User: Which surface of cytochrome c from Azoarcus does this nanobody cover?

Target: MRRAHLIALPALLALLGMAQPAQADPRMDYMLHCSGCHRPDGSGAPHAGVPSLVGRMGYFARSAEGRDYLIRVPGTANSPLDHAATARVLNWMMDNFSPAERPAGYQPYTEAEVAEVRANWLSNAADVRMKLVAEMKQHGYPVD

Starting nanobody: EVQLVESGGGLVQAGGSLRLSCVASGINLDLYYMAWYRQPPGNERDWVATILRSLTNYADSVKGRFTVSRDNAKNTLYLQMNSLEPEDTATYYCWDGFPEIWGQGTLVTVSS

Modelled complex:
């Protein structure tokens, strides 16, 4: 009876089924999917209607609507990134472009949060942004 | 007009518990980042805990002992403080996350 090759075959299949997929680098995801409009340094083109992320993005995380807005914008919501990669790139952007503007006790985005909110993407993100910025200015935050 | 009113402070023995409340008017607490801060006597205000919807975070010094929560029907923020230590003695304030709007504070004194 040749039981050794029967045992080896199931063990190989189990090892393949337990392999963890490699996670994408969120800096590279930003460069591939976001930097064409916002530039590698996050500066955007404000004169052409592409807002700067630098020193501004973190203020949006100070309200529930602002936190959702960052997921719901078409550039985020309609990108080819899956929900986990979307959360990672948003967190990388927050850490690199606007860490000082985040509230005390800021919590990173999660895959589950992105999955829940992303379906409600904004067809007119500019109007929502204008309302959020007006609210933040009324509360004394320097956001444009 | 936004108003924040803290209550529930008092004198408590080390190891004891208190529950602080912050009643808000003029805003809906569910829509905003809310926080607890504390100011020990003669010191600056220190961040204690934060809540945004269901997301919570805590300063390392209070993690595992304090719990922030809210009751949206009452528009009230809570801070449950357990295993109190003398170092927790401070005036506790709630804050609404956007403007520099602070409540009047509630004093917590923890005796050894």
């Amino acid at each position: 009876m040749r039981r050794a090759h029967l045992i080896a075959l199931p063990a190989l299949l189990a090892l393949l089924g337990m392999a963890q997929p490699a996670q994408a680098d969120p800096r590279m995801d930003y460069m591939l999917h976001c930097s064409g409009c916002h530039r590698p340094d996050g500066s955007g083109a404000p004169h052409a209607g592409v807002p700067s992320l630098v020193g501004r993005m973190g203020y949006f995380a100070r309200s529930a609507e602002g936190r959702d807005y960052l997921i719901r914008v078409p550039g985020t919501a309609n990108s080819p990134l899956d929900h986990a990669a979307t959360a990672r790139v948003l967190n990388w952007m927050m850490d690199n472009f606007s860490p000082a503007e985040r509230p005390a006790g800021y919590q990173p985005y999660t895959e589950a949060e992105v999955a829940e909110v992303r379906a409600n993407w904004l067809s007119n993100a500019a109007d929502v942004r204008m309302k959020l910025v007006a609210e933040m200015k009324q509360h004394g935050y320097p956001v444009d | 007009e936004v108003q924040l009113v803290e209550s529930g402070g008092g004198l408590v023995q080390a190891g004891g518990s208190l529950r602080l409340s912050c009643v808000a008017s003029g805003i809906n607490l569910d829509l905003y980042y809310m926080a607890w801060y504390r100011q020990p006597p003669g010191n600056e205000r220190d961040w204690v805990a934060t809540i945004l919807r269901s997301l919570t975070n805590y300063a390392d010094s209070v993690k595992g002992r304090f719990t922030v929560s809210r009751d949206n029907a009452k528009n009230t923020l809570y801070l449950q403080m357990n295993s109190l230590e003398p170092e927790d003695t401070a005036t506790y304030y709630c804050w609404d996350g956007f403007p520099e709007i602070w409540g009047q504070g509630t004093l917590v004194t923890v005796s050894s």

Model: It covers the target's mostly helical stretch from R62 to D68, the loop from P103 to Q107, and a patch around M136, H139 and Y141. The binder's CDR1 and CDR2 meet the first two, while CDR3 bridges the first and third. Numbering is sequential along each chain, with no antibody scheme. All structures and binding outcomes here are computed, not measured.

User: Which binds more strongly, L55->R or the starting design, our first baseline?

Model: The baseline is predicted to bind more strongly. The binder's L55, in CDR2, rests against target R67, and the variant has no reliable pose. Arginine plausibly replaces useful packing with repulsion between positive charges.

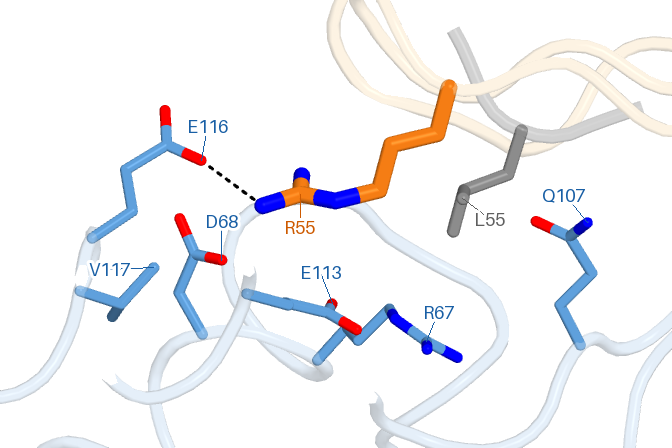
L55->R near target R67 and D68, with the old side chain gray, the new one orange and target residues blue. Throughout, dashed lines are the polar contacts of just the one model drawn; only those that persist from model to model count as bonds in the text.

User: Will L52->R let the binder engage the target more strongly?

Model: No, far less strongly, by prediction. L52 in CDR2 lies against target S63, A64 and R67. With arginine the binding geometry is uncertain, but a long cation beside R67 seems a poor substitute for a compact hydrophobic group.

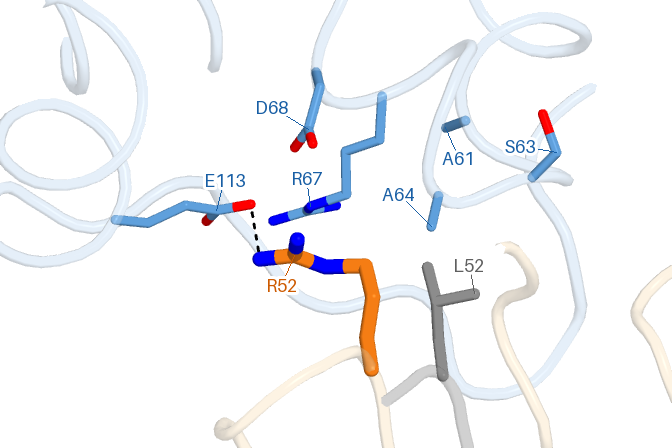
L52->R with target S63, A64 and R67.

User: Would the opposite charge, L52->D, hurt binding?

Model: Yes, it is predicted to hurt badly, and no dependable pose emerges. Aspartate could in principle pair with target R67, but it lacks leucine's nonpolar surface. Since both charges fare poorly, this spot probably depends on hydrophobic packing.

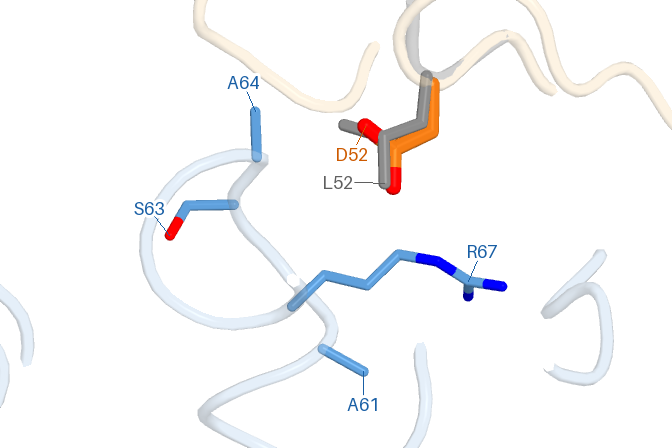
L52->D laid onto the baseline pose, beside target S63, A64 and R67.

User: Is G97->Q a favourable edit?

Model: No, it is predicted to be unfavourable. G97 in CDR3 hydrogen-bonds through its backbone to target Y141. The variant cannot be placed with confidence, so crowding by glutamine's longer side chain is only a possible explanation.

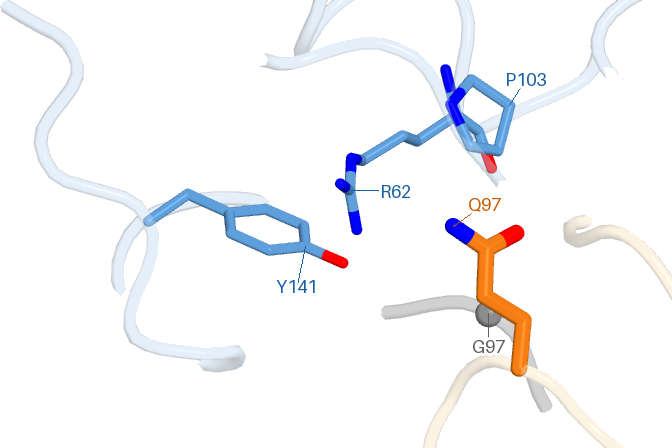
G97->Q with target R62, P103 and Y141.

User: How does Y33->R rank against the baseline?

Model: The baseline has the stronger predicted binding. Y33 in CDR1 sits against target R62 and P103. Arginine removes the ring and may bring like charges together near R62, though the variant's contacts are unresolved.

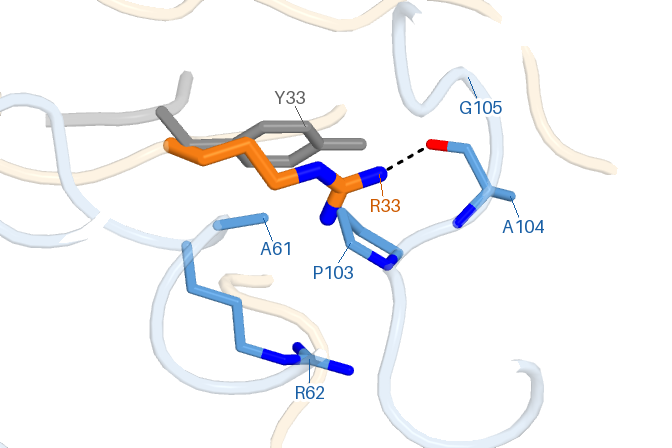
Y33->R with target A61, R62 and P103.

User: Will G97->S strengthen the binder's hold?

Model: Yes, it is predicted to bind more strongly, and it becomes the baseline. Serine keeps the backbone bond to target Y141 and adds a hydrogen bond to the backbone of target R62. Binder T50 also gains packing with target G105, and binder F98 with target E135. A small hydroxyl seems to fit where glutamine does not.

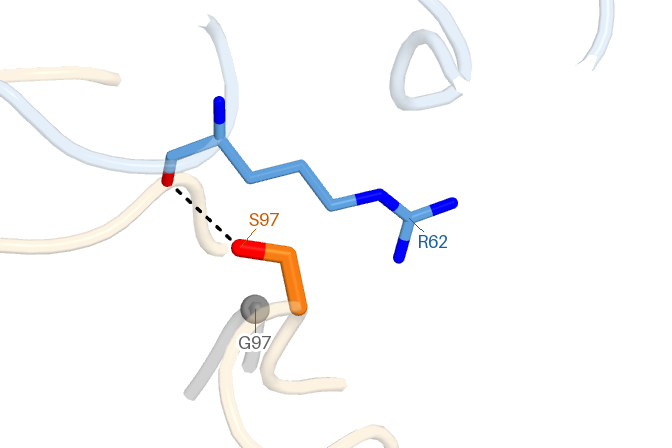
G97->S beside target R62.

User: Would Y33->Q + L52->D + F98->H + P99->L weaken binding?

Model: Yes, the predicted loss is large. In this baseline, binder Y33 touches target A61, R62, P103 and Y106 and hydrogen-bonds to R67, while binder L52 meets S63 and A64. In CDR3, F98 nestles against target E135, M136, H139 and Y141, and P99 touches H139. The variant has no trustworthy pose. L52->D is damaging alone, but this round cannot apportion the blame.

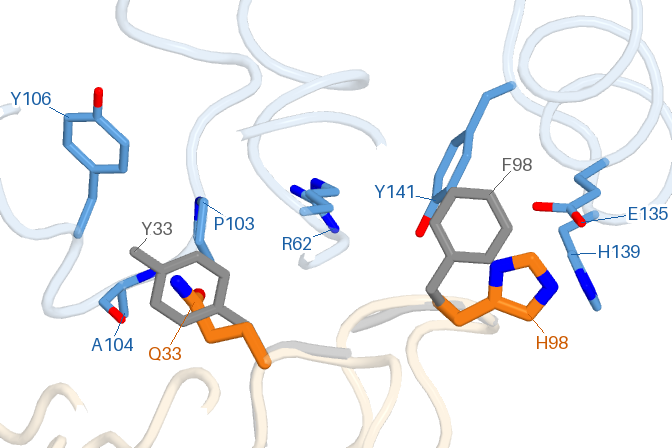
Y33->Q + F98->H laid onto the baseline pose, with target R62, P103, H139 and Y141.

User: Is E100->Y favourable for binding?

Model: No, it is strongly unfavourable in the prediction. E100 in CDR3 only grazes target R62 and Y141, and the variant's placement is uncertain, so contacts do not explain such a large drop. The negative charge may help near R62 even without close contact.

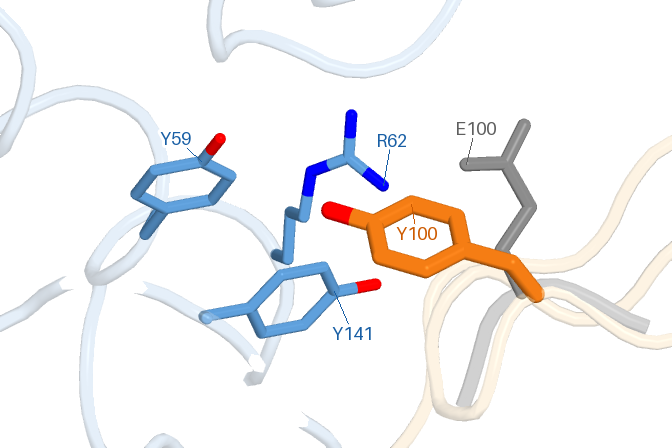
E100->Y laid onto the baseline pose, near target Y59, R62 and Y141.

User: Which is stronger, S97->R or the baseline?

Model: The baseline, by a wide predicted margin. Binder S97 bonds to the target's R62 backbone and to Y141, whereas arginine yields no settled pose. It removes the hydroxyl and probably forces bulk and positive charge against R62.

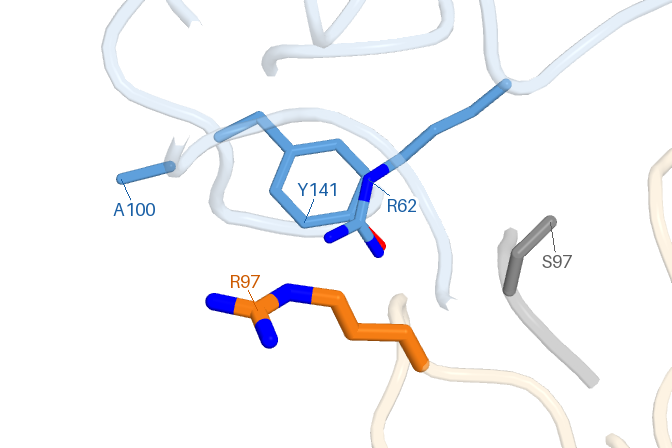
S97->R laid onto the baseline pose, near target R62, A100 and Y141.

User: Will Y33->W make the binder engage more strongly?

Model: No, less strongly, as modelled. Tryptophan stays aromatic but is larger and lacks the tyrosine hydroxyl that can bond to target R67. It may fit poorly among target A61, R62, P103 and Y106, although there is no reliable structure to confirm that.

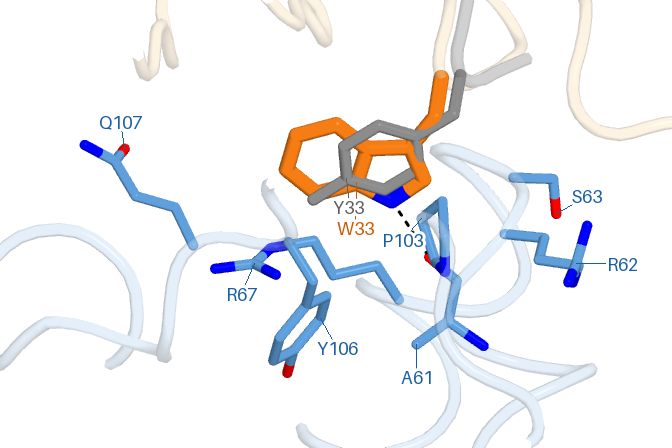
Y33->W with target R62, R67, P103 and Y106.

User: Would F98->Y hurt how the binder sticks?

Model: Yes, it is predicted to hurt greatly. The edit adds only a hydroxyl to the ring lying against target E135, M136, H139 and Y141, yet the pose becomes uncertain. That patch may offer the extra polar group neither room nor a bonding partner.

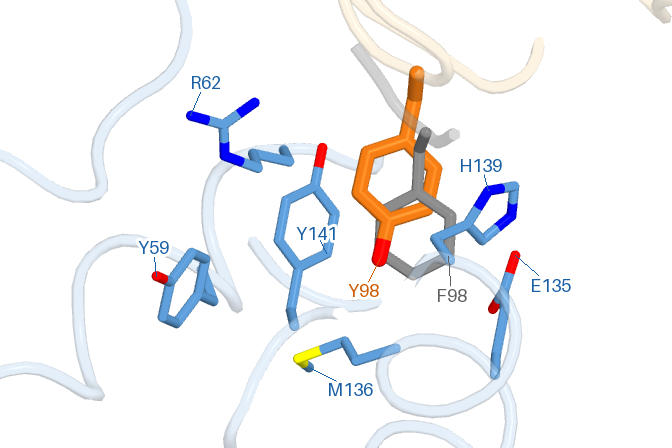
F98->Y with target E135, M136, H139 and Y141.

User: Does P99->R count as a favourable edit?

Model: Yes, it is predicted to be highly favourable, and it joins S97 in the baseline. Like proline, this CDR3 arginine touches target H139, but it also forms a salt bridge with target E135. Binder E100 gains a salt bridge with target R62, and binder F98 gains packing with S63 and a backbone bond to Y141. The S97 side chain loses its bond to R62's backbone, a cost the new charge pairs plausibly outweigh.

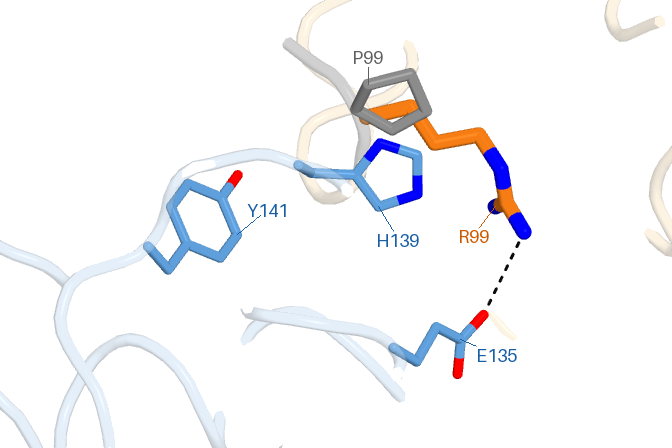
P99->R with target E135, H139 and Y141.

User: Between T56->I and the baseline, which binds more strongly?

Model: Neither; they are predicted to be about equivalent, so the baseline keeps threonine. This CDR2 position bonds to target Q107 through its backbone with either residue, which may explain the tolerance. Binder Y33 loses its packing with target Y106 at no evident cost.

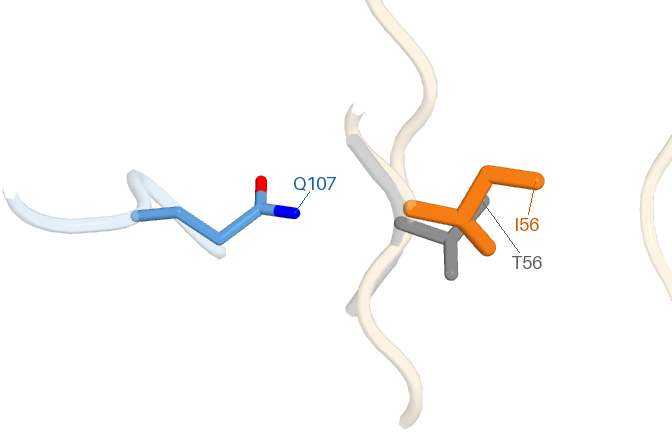
T56->I beside target Q107.

User: Will Y33->V + N57->T + S97->W + R99->I tighten binding?

Model: No, predicted binding is far weaker, with no credible pose. The edits remove the ring at binder position 33, replace the CDR2 asparagine that bonds to target G105's backbone and touches Q107, put a bulky group at 97, and take away the charge paired with target E135. Any of these could contribute.

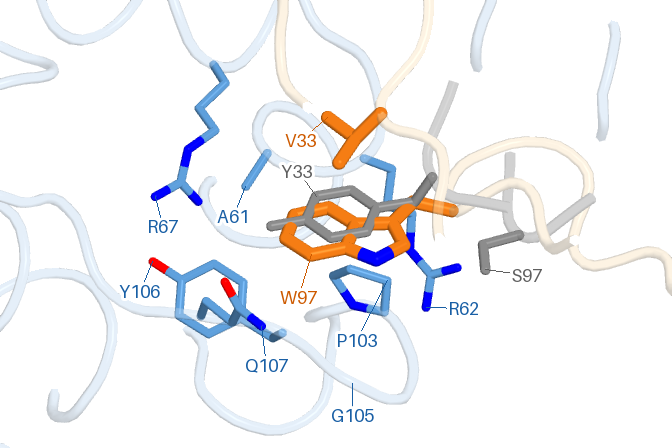
S97->W + Y33->V with target R62, R67, P103 and Y106.

User: Would S97->E harm binding?

Model: Yes, it is expected to hurt. Glutamate retains the backbone bonds to target R62 and Y141, adds packing with P103 and A104, and bonds to A104's backbone. However, binder Y33 loses contact with target Y106, and binder T50 with target G105. Those losses, or the cost of partly burying a charge, may outweigh the gains.

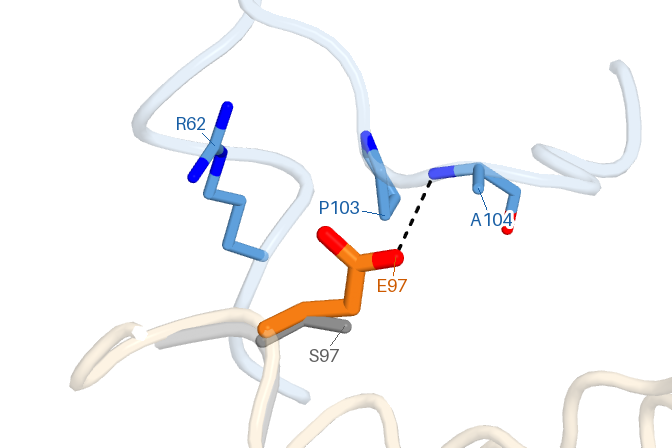
S97->E with target R62, P103 and A104.

User: Is L29->I + L31->R + Y33->V + T56->I favourable?

Model: Yes, the combination is predicted to be favourable and becomes the baseline. In CDR1, R31 keeps the backbone bond to target A64 and adds a salt bridge with target E65. V33 retains the backbone bond to target R62 and packing with R62 and P103, but gives up tyrosine's contacts with A61, Y106 and R67. Binder L52 picks up packing with R67, I56 keeps its backbone bond to Q107, and position 29 makes no lasting contact either way. The new salt bridge is a plausible contributor, but no variant isolates it.

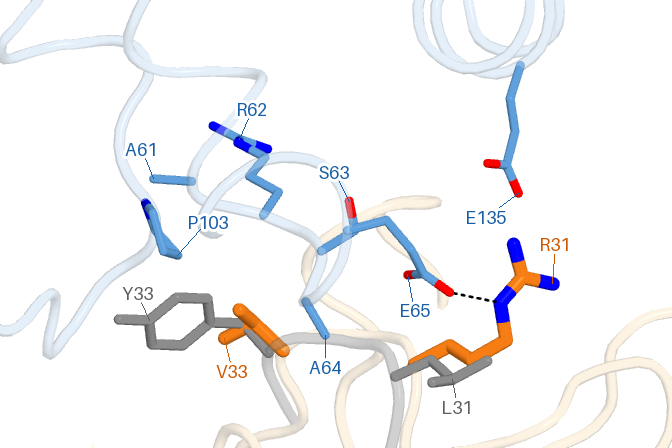
Y33->V + L31->R with target R62, A64, E65 and P103.

User: Which design is best overall?

Model: The one carrying L29->I + L31->R + Y33->V + T56->I + G97->S + P99->R. It is predicted to bind far more strongly than the start, with a confidently modelled interface.

Its sequence: EVQLVESGGGLVQAGGSLRLSCVASGINIDRYVMAWYRQPPGNERDWVATILRSLINYADSVKGRFTVSRDNAKNTLYLQMNSLEPEDTATYYCWDSFREIWGQGTLVTVSS

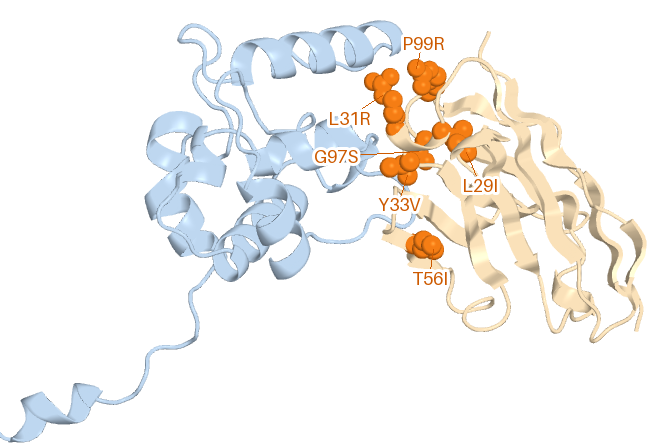
The whole final complex, with the target pale blue, the binder pale orange and side chains that differ from the start as orange spheres.

User: What does this target want from a binder?

Model: The predictions favour close nonpolar packing alongside matched charges. Keep leucine at binder position 52 against target S63, A64 and R67, leucine at 55 against R67, and phenylalanine at 98 against M136 and H139. Pair binder R31 with target E65, R53 with D68, R99 with E135, and E100 with R62. Binder W47, T50 and N57 hold the target's loop around G105, though none is tested alone.

Binder position 97 does best with a small serine, while 56 accepts threonine or isoleucine. Position 33 takes tyrosine, or valine in the final combination. The predictions disfavour arginine or tryptophan at 33, either charge at 52, arginine at 55, long side chains at 97, and tyrosine at 98 or 100. Added arginine appears to pay where it reaches a target glutamate, and to cost where it crowds target R62 or R67.